# Designing a minibinder against a polyketide cyclase family protein

The target is Polyketide cyclase / dehydrase and lipid transport.

Target sequence: MVRITNTIDIEAPAERVYSVLRALDAYPSWLKHSTVYRGTSAPVAQSGPSPRYEDSTMVGRMRGEIVEDVPARALQFHQRTASGSLDAGIRYELGAAGAGTRLTRTGELTTHGILRLAQPMLVRMAAAESKRMMTSLKAHLESGG

Starting binder: NDLSLLAAFLAAVRLVLRYAKKRGLSKKEVRRMVEALVELFKYIKEVEREDDDDFEYEIEEDR

Modelled complex:
């Protein structure tokens, strides 16, 4: 298991940051595709205790769910490839940064099978994607999103 | 830090080649895997080169 922790300050209220992260069906409106990330899909309306989604990625389709949801404070996802080659826990913590939000993203990655051979590159891949995602989120929120 | 990324890339390529030989993968399969690593290497380099305020990360491996 590899843990990657990233922190960024966003000039927006925690409620707004949380709302964007929680809107599983709206990611396509602000998070562009990359070499690694190919999109997120989720039903527009979901009921039940564990909202679900699917990420399309370079390492395969990953089915995910929300496993912790504390509005404006914490949001945690867990996702895995169908093959079981990659298991990822992603947790967001939202704290104060003046009038804005200090967002901490913690990713916990576990690789199996063939992807274990590429783990050093996968760690760098995950770190780069976290940076791109968090930077895009900041730009979106600070532009009035 | 281009040198550490290049080292990680070369290590990944070496491991892919060892795996491919052990599993008897076709030349086409090996080429596709290496090409994916090259594209990933280019992508990481591009993203890491960009300056960002207050962006820091920590990487920790579990034993």
């Amino acid at each position: 298991m590899v843990r990657i922790t990233n922190t960024i300050d966003i000039e927006a209220p925690a409620e707004r940051v949380y709302s964007v992260l929680r809107a599983l069906d709206a990611y396509p409106s602000w998070l562009k595709h990359s070499t690694v990330y190919r999109g997120t899909s989720a039903p527009v309306a979901q009921s039940g205790p564990s909202p679900r989604y699917e990420d399309s990625t370079m390492v395969g389709r990953m089915r995910g769910e929300i496993v912790e949801d504390v509005p404006a404070r914490a949001l945690q996802f867990h996702q895995r490839t169908a093959s079981g080659s990659l298991d990822a826990g992603i947790r967001y913590e939202l704290g104060a940064a003046g009038a804005g939000t200090r967002l901490t993203r913690t990713g916990e990655l576990t690789t199996h099978g063939i992807l274990r051979l590429a783990q050093p590159m996968l760690v760098r891949m995950a770190a780069a994607e976290s940076k791109r995602m968090m930077t895009s989120l900041k730009a979106h929120l600070e532009s009035g999103g | 830090n281009d040198l550490s990324l290049l080292a990680a890339f070369l290590a990944a390529v070496r491991l892919v080649l060892r795996y491919a030989k052990k599993r008897g993968l076709s030349k086409k399969e090996v080429r596709r895997m290496v090409e994916a690593l090259v594209e990933l290497f280019k992508y990481i380099k591009e993203v890491e080169r960009e300056d960002d305020d207050d962006f820091e990360y920590e990487i920790e491996e579990d034993r």

Every structure and binding outcome here comes from computational prediction, and none has been measured.

## The second helix and the loop after it

Problem: The starting binder is the first working design. K27R replaces its Lys27, a second-helix residue with no steady target contact. What does arginine do here?

Solution: Predicted affinity is about the same, and the working design keeps lysine. Arg27 makes no lasting contact either, so the target probably sees little difference between these positive side chains.

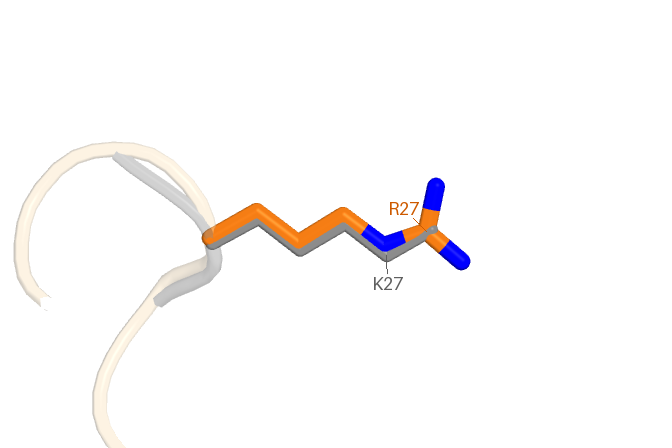
K27R, with the old binder laid onto the new pose, the old side chain gray and the new orange; target residues, blue in other close-ups, are too distant to appear. In every panel, a dashed line is a polar contact in that particular model; the text goes by what most predictions agree on, which may be fewer bonds.

Problem: Binder Asp54, in the loop before the strand, grazes target Thr7, Ile8 and Asp9. How does D54N fare?

Solution: It performs much like the working design in silico and is not kept. Asn54 grazes the same residues, which suggests that any repulsion from target Asp9 matters little.

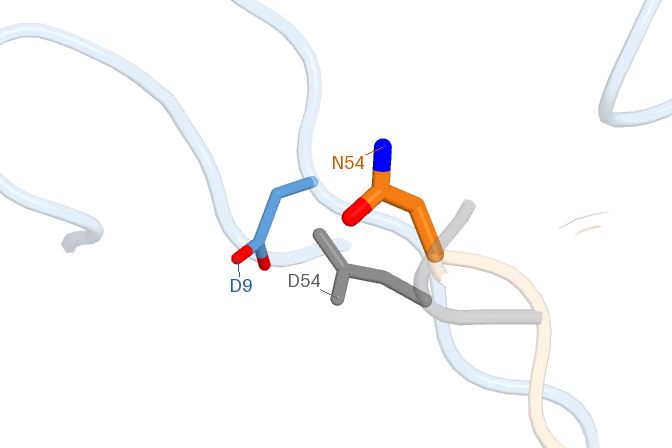
D54N beside target Asp9.

Problem: Binder Tyr43, on the second helix, rests against target Ser34, Thr35, Val36, Glu129 and Arg132, and hydrogen-bonds to Glu129 and Arg132. What follows from Y43L?

Solution: Predicted affinity decreases sharply, so tyrosine stays. The mutant cannot be placed reliably on the target. Leucine lacks both the broad ring and the hydroxyl, and probably cannot bridge the target's loop and helix as tyrosine does.

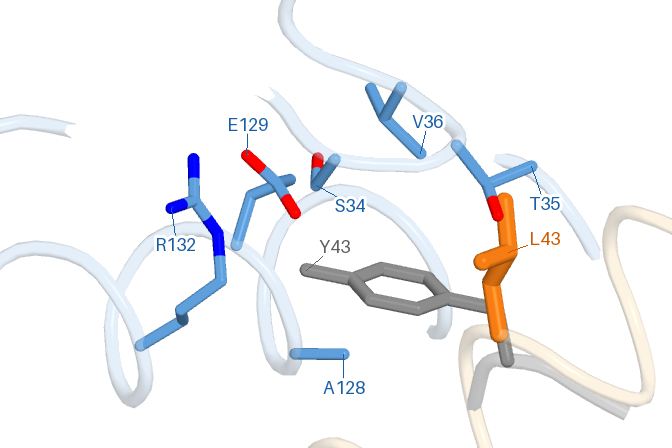
Y43L, laid onto the earlier pose, with target Ser34, Thr35, Val36, Glu129 and Arg132.

## The first helix and the paired strands

Problem: On the binder's first helix, Ser4 hydrogen-bonds to target Arg124 and Tyr19 contacts target Ile114. On its strand, Phe55 lies against target Asn6, Ser130, Lys131 and Met134. What do S4G, Y19R and F55K do together?

Solution: The mutant underperforms in silico and is dropped. Its binding position is uncertain. Putting lysine between target Met134 and the positive Lys131 may be costly, but the other mutations could contribute as well.

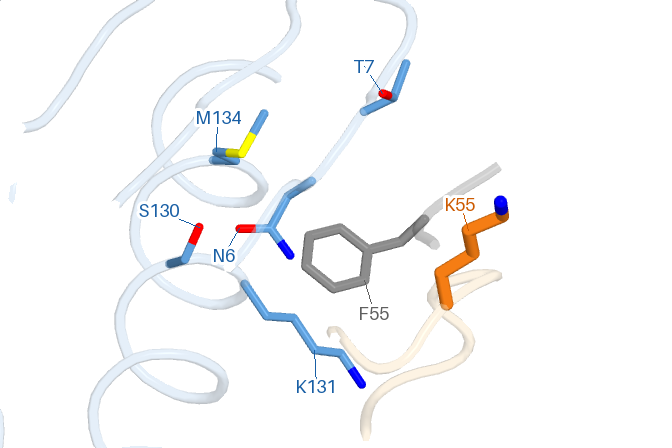
F55K, laid onto the earlier pose, with target Asn6, Ser130, Lys131 and Met134.

Problem: Leu15, on the binder's first helix, contacts target Leu117. On its second helix, Glu39 brushes target Thr35 and Glu48 forms a salt bridge with target Arg124. What is the effect of L15A, E39R and E48N?

Solution: The combination is predicted to strengthen binding and becomes the working design. Ala15 still meets Leu117, Arg39 still brushes Thr35, and Asn48 trades the salt bridge for a faint touch on target Lys131. Binder Ala8 gains packing against target Met121, while binder Tyr43 loses its packing against target Arg132. A smaller residue at 15 may let the helix settle differently, though no single mutation can take the credit.

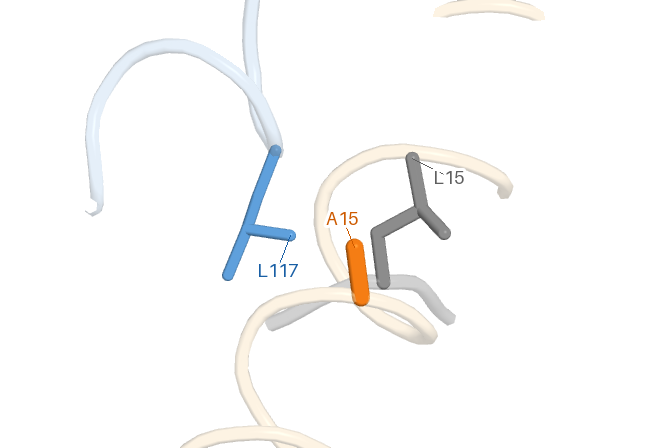
L15A beside target Leu117.

Problem: Binder Ala8, on the first helix, sits against target Pro120, Met121 and Arg124. The binder's loop residue Asp52 skims target Lys131 and Thr135, and its strand residue Glu61 contacts target Val2. How do A8K, D52Q and E61S fare together?

Solution: They are predicted to weaken binding greatly and are discarded. No dependable model of the complex emerges. Lysine near the positive Arg124 is a plausible cause, but its effect is not isolated.

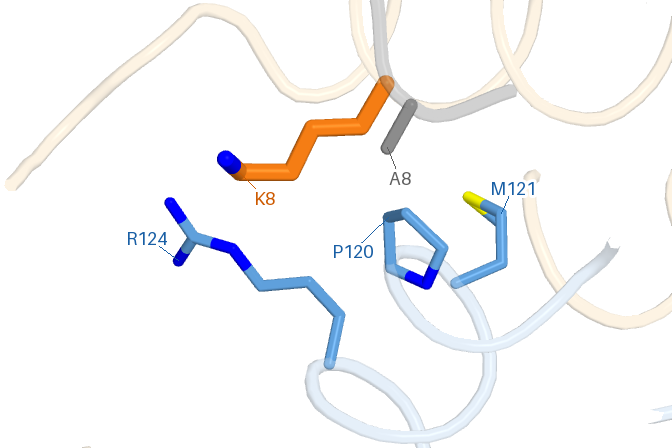
A8K with target Pro120, Met121 and Arg124.

Problem: Another mutant combines A8I, at that same site, with E56L and Y57L on the binder's strand. Glu56 lightly touches target Thr5 and Asn6, and Tyr57 just reaches Thr5. What do these hydrophobic replacements do?

Solution: Predicted affinity hardly moves, and none is kept. Ile8 retains alanine's partners, Leu56 makes a backbone hydrogen bond with target Thr7, and Leu57 meets target Ala127. Binder Ala12 loses contact with target Met121, and binder Arg63 no longer lies near the like-charged target Arg116. Gains and losses may cancel.

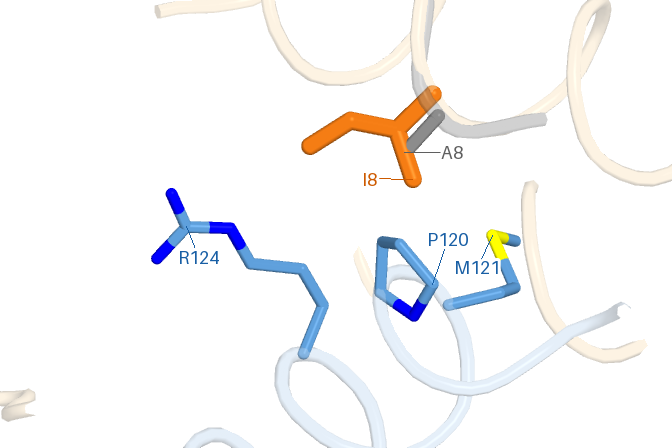
A8I with target Pro120, Met121 and Arg124.

Problem: Binder Tyr57 still has only its glancing contact with target Thr5. What does Y57T do alone?

Solution: Predicted affinity increases, and Thr57 joins the working design. It packs against target Asn6 and hydrogen-bonds to it. Threonine suits strands, and its short reach probably puts a hydroxyl where tyrosine cannot. Binder Arg63 also parts from target Arg116, although the previous mutant shares that change without a net gain.

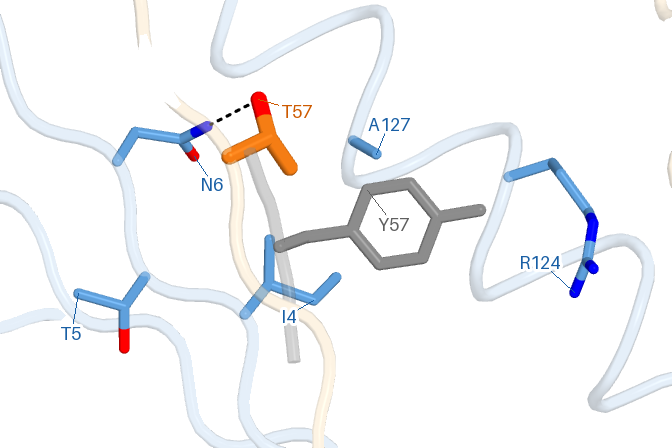
Y57T with target Ile4, Thr5, Asn6, Arg124 and Ala127.

## The loops and the helical face

Problem: Binder loop residue Asp54 now grazes target Thr7, Ile8, Asp9 and Lys138. What happens with D54G?

Solution: The mutant roughly ties with the working design in silico, and aspartate stays. Gly54 keeps faint contact with Thr7 and Ile8. Together with D54N, this suggests that the side chain contributes little.

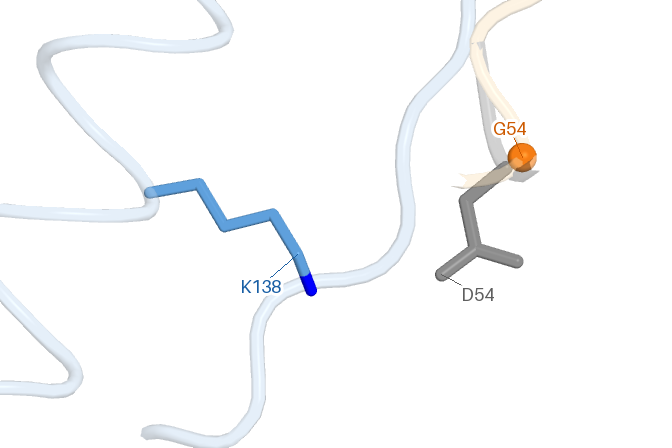
D54G near target Lys138.

Problem: The binder's Arg23, in the loop between its helices, and Glu29, on the second helix, have no persistent target contact. Ile44, farther along that helix, presses on target Arg124, Met125 and Ala128. What comes of R23G, E29M and I44V?

Solution: This mutant outperforms the working design in silico and replaces it. Gly23 and Met29 make no steady contact at this stage, and Val44 keeps Arg124 and Ala128 but releases Met125. Binder Val16 and Tyr19 gain contact with target Leu117, and binder Leu37 with target Met121. Meanwhile, binder Ala8 leaves Met121 and Tyr19 leaves target Ile114. The helices appear to repack over this hydrophobic surface, but which mutation drives the gain is unresolved.

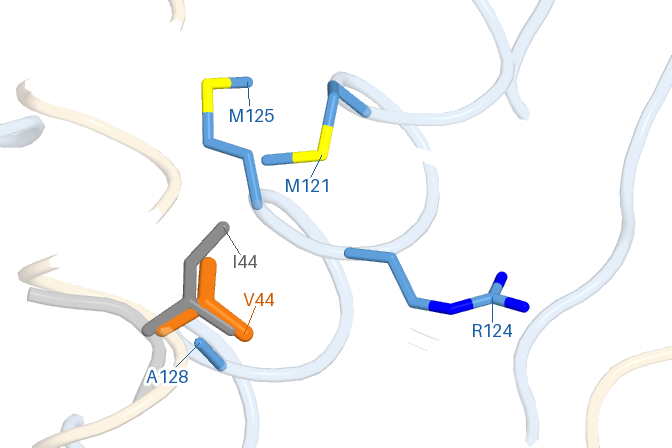
I44V with target Met121, Arg124, Met125 and Ala128.

Problem: Binder Ser4 hydrogen-bonds to target Arg124, and binder Ala36, on the second helix, skims target Met58. Binder Tyr43 still lies along target Ser34 to Val36 and bonds to target Glu129 and Arg132. How does a mutant with S4L, A36E and Y43S compare?

Solution: It underperforms by a wide margin in silico and is set aside. Its placement is too uncertain to show new contacts. Serine has a hydroxyl but not tyrosine's reach, and Y43L makes this position the leading suspect, without clearing the other mutations.

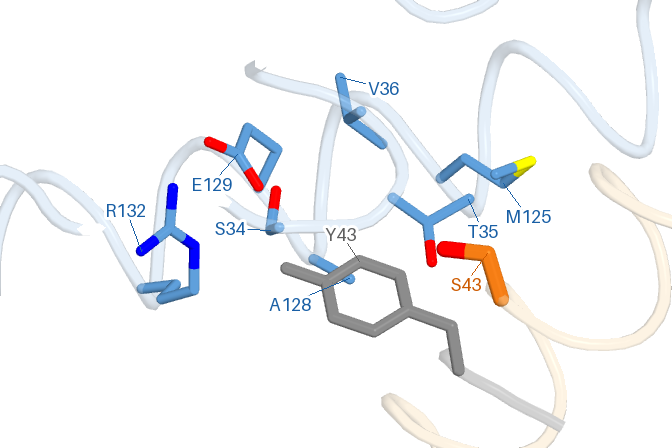
Y43S with target Ser34, Thr35, Val36, Glu129 and Arg132.

## Around target Met121

Problem: Ala12, on the binder's first helix, nestles against target Met121. What does A12E do?

Solution: A large decrease in predicted affinity rules it out, and the complex has no reliable arrangement. Glutamate is probably too long for this close approach, and may bury a charge against a largely nonpolar surface.

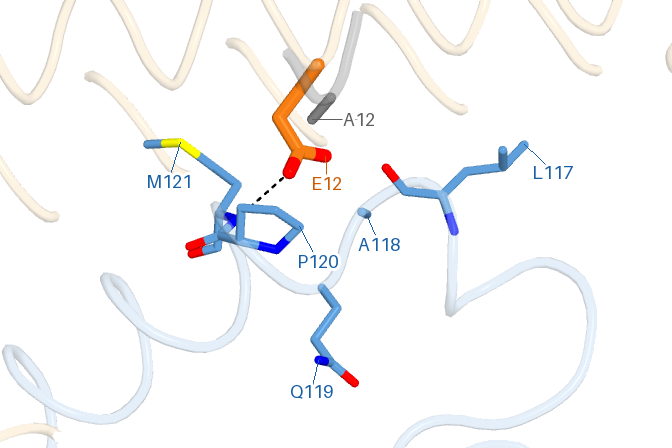
A12E with target Leu117, Ala118, Gln119, Pro120 and Met121.

Problem: Starting again from binder Ala12 against target Met121, what does A12S do?

Solution: Serine is predicted to strengthen binding and enters the working design. Ser12 contacts target Ala118 and Met121 and hydrogen-bonds to the Met121 backbone. Binder Tyr43 also gains a hydrogen bond to target Ser34. Unlike glutamate, serine is small and uncharged, so it likely fits the space while finding a partner for its hydroxyl.

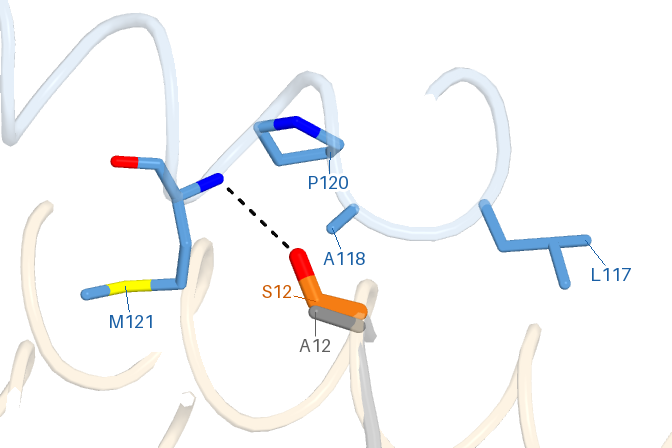
A12S with target Leu117, Ala118, Pro120 and Met121.

## Along the target's long helix

Problem: Binder loop residue Asp52 only brushes target Lys131. What is the effect of D52G?

Solution: Predicted binding is essentially unchanged, so Asp52 remains. Gly52 has no steady contact, binder Glu50 loses a backbone hydrogen bond to Lys131, and binder Ile59 loses contact with target Ile4. The contacts do not explain why these losses cost so little.

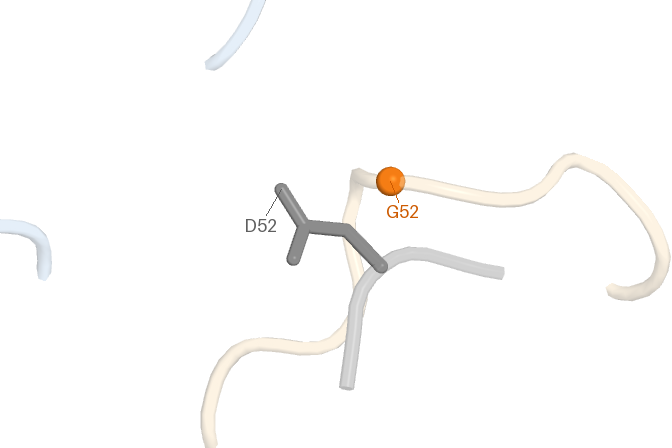
D52G, with no target residue near enough to draw.

Problem: Binder Ala8 now rests on target Pro120 and Arg124. How does A8M fare?

Solution: It is predicted to weaken binding, and alanine is retained. Met8 touches the same residues, while binder Tyr43 loses its hydrogen bond to target Ser34. The long side chain may nudge the binder out of position. Bulk alone is a doubtful explanation, since isoleucine is tolerated in an earlier combination.

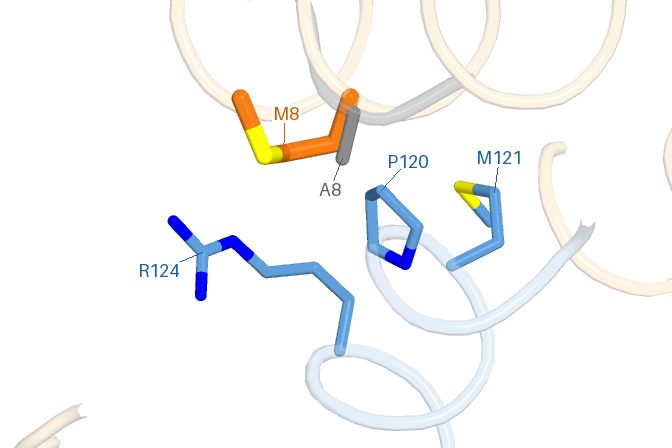
A8M with target Pro120, Met121 and Arg124.

Problem: On the binder's second helix, Ala36 skims target Met58 and Leu37 contacts target Met121. Binder Tyr43 packs against target Ser34, Thr35, Val36 and Glu129, with hydrogen bonds to Ser34, Glu129 and Arg132. What results from A36K, L37W and Y43T?

Solution: Predicted affinity decreases steeply, no trustworthy pose is found, and the mutant is rejected. Losing tyrosine is again the likely cause, although the larger residues at 36 and 37 may also crowd the interface.

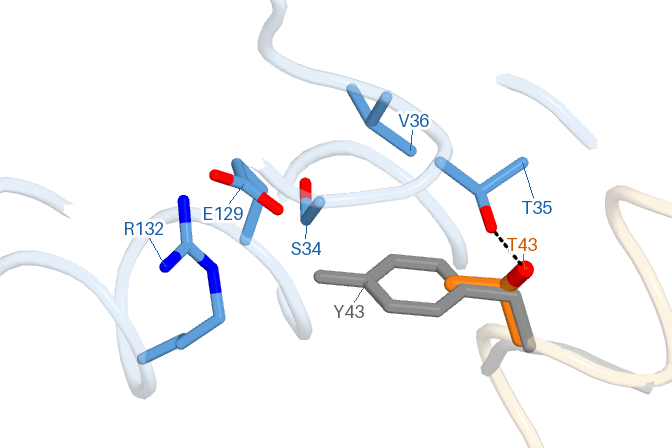
Y43T with target Ser34, Thr35, Val36, Glu129 and Arg132.

## The whole interface

The best design is the working design reached with A12S. It carries A12S, L15A, R23G, E29M, E39R, I44V, E48N and Y57T, far outperforms the starting binder in silico, and has a confidently predicted interface.

Final binder: NDLSLLAAFLASVRAVLRYAKKGGLSKKMVRRMVEALVRLFKYVKEVNREDDDDFETEIEEDR

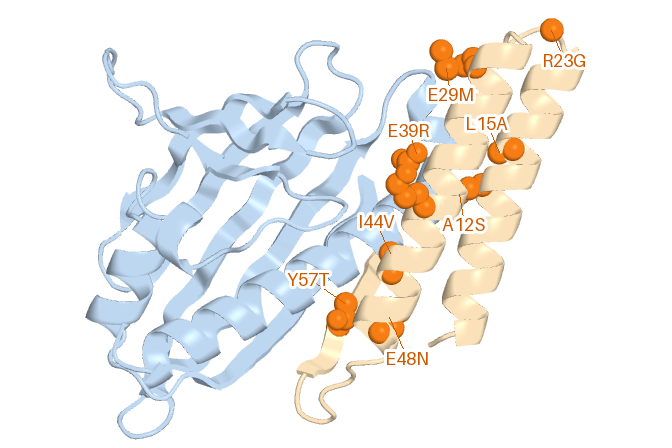
The final complex, with the target pale blue, the binder pale orange and side chains that differ from the start as orange spheres.

The predictions favor tyrosine at binder position 43, linking the target's Ser34 to Val36 loop with its Glu129 and Arg132. On the binder's first helix they favor small residues facing target Leu117 to Arg124: alanine at 8, serine at 12 and, on evidence from a combined mutant only, alanine at 15. Around these, binder Leu5, Phe9, Val16, Tyr19, Leu37 and Leu40 cover the hydrophobic patch formed by target Leu117, Met121 and Met125. In the final model, binder Met29 and Met33 also reach target Ile114.

The modelled binder strand pairs through the backbones of Glu58, Glu60 and Asp62 with target Thr5, Arg3 and Met1. Threonine is favored at binder position 57, beside target Asn6, and the aromatic Phe55 is probably worth keeping against target Ile8 and Met134.

The predictions argue against replacing binder Tyr43, against glutamate at 12, and against methionine or, less certainly, lysine at 8. The mutations tried at binder positions 27, 52 and 54, which have little or no target contact, leave predicted affinity about where it is.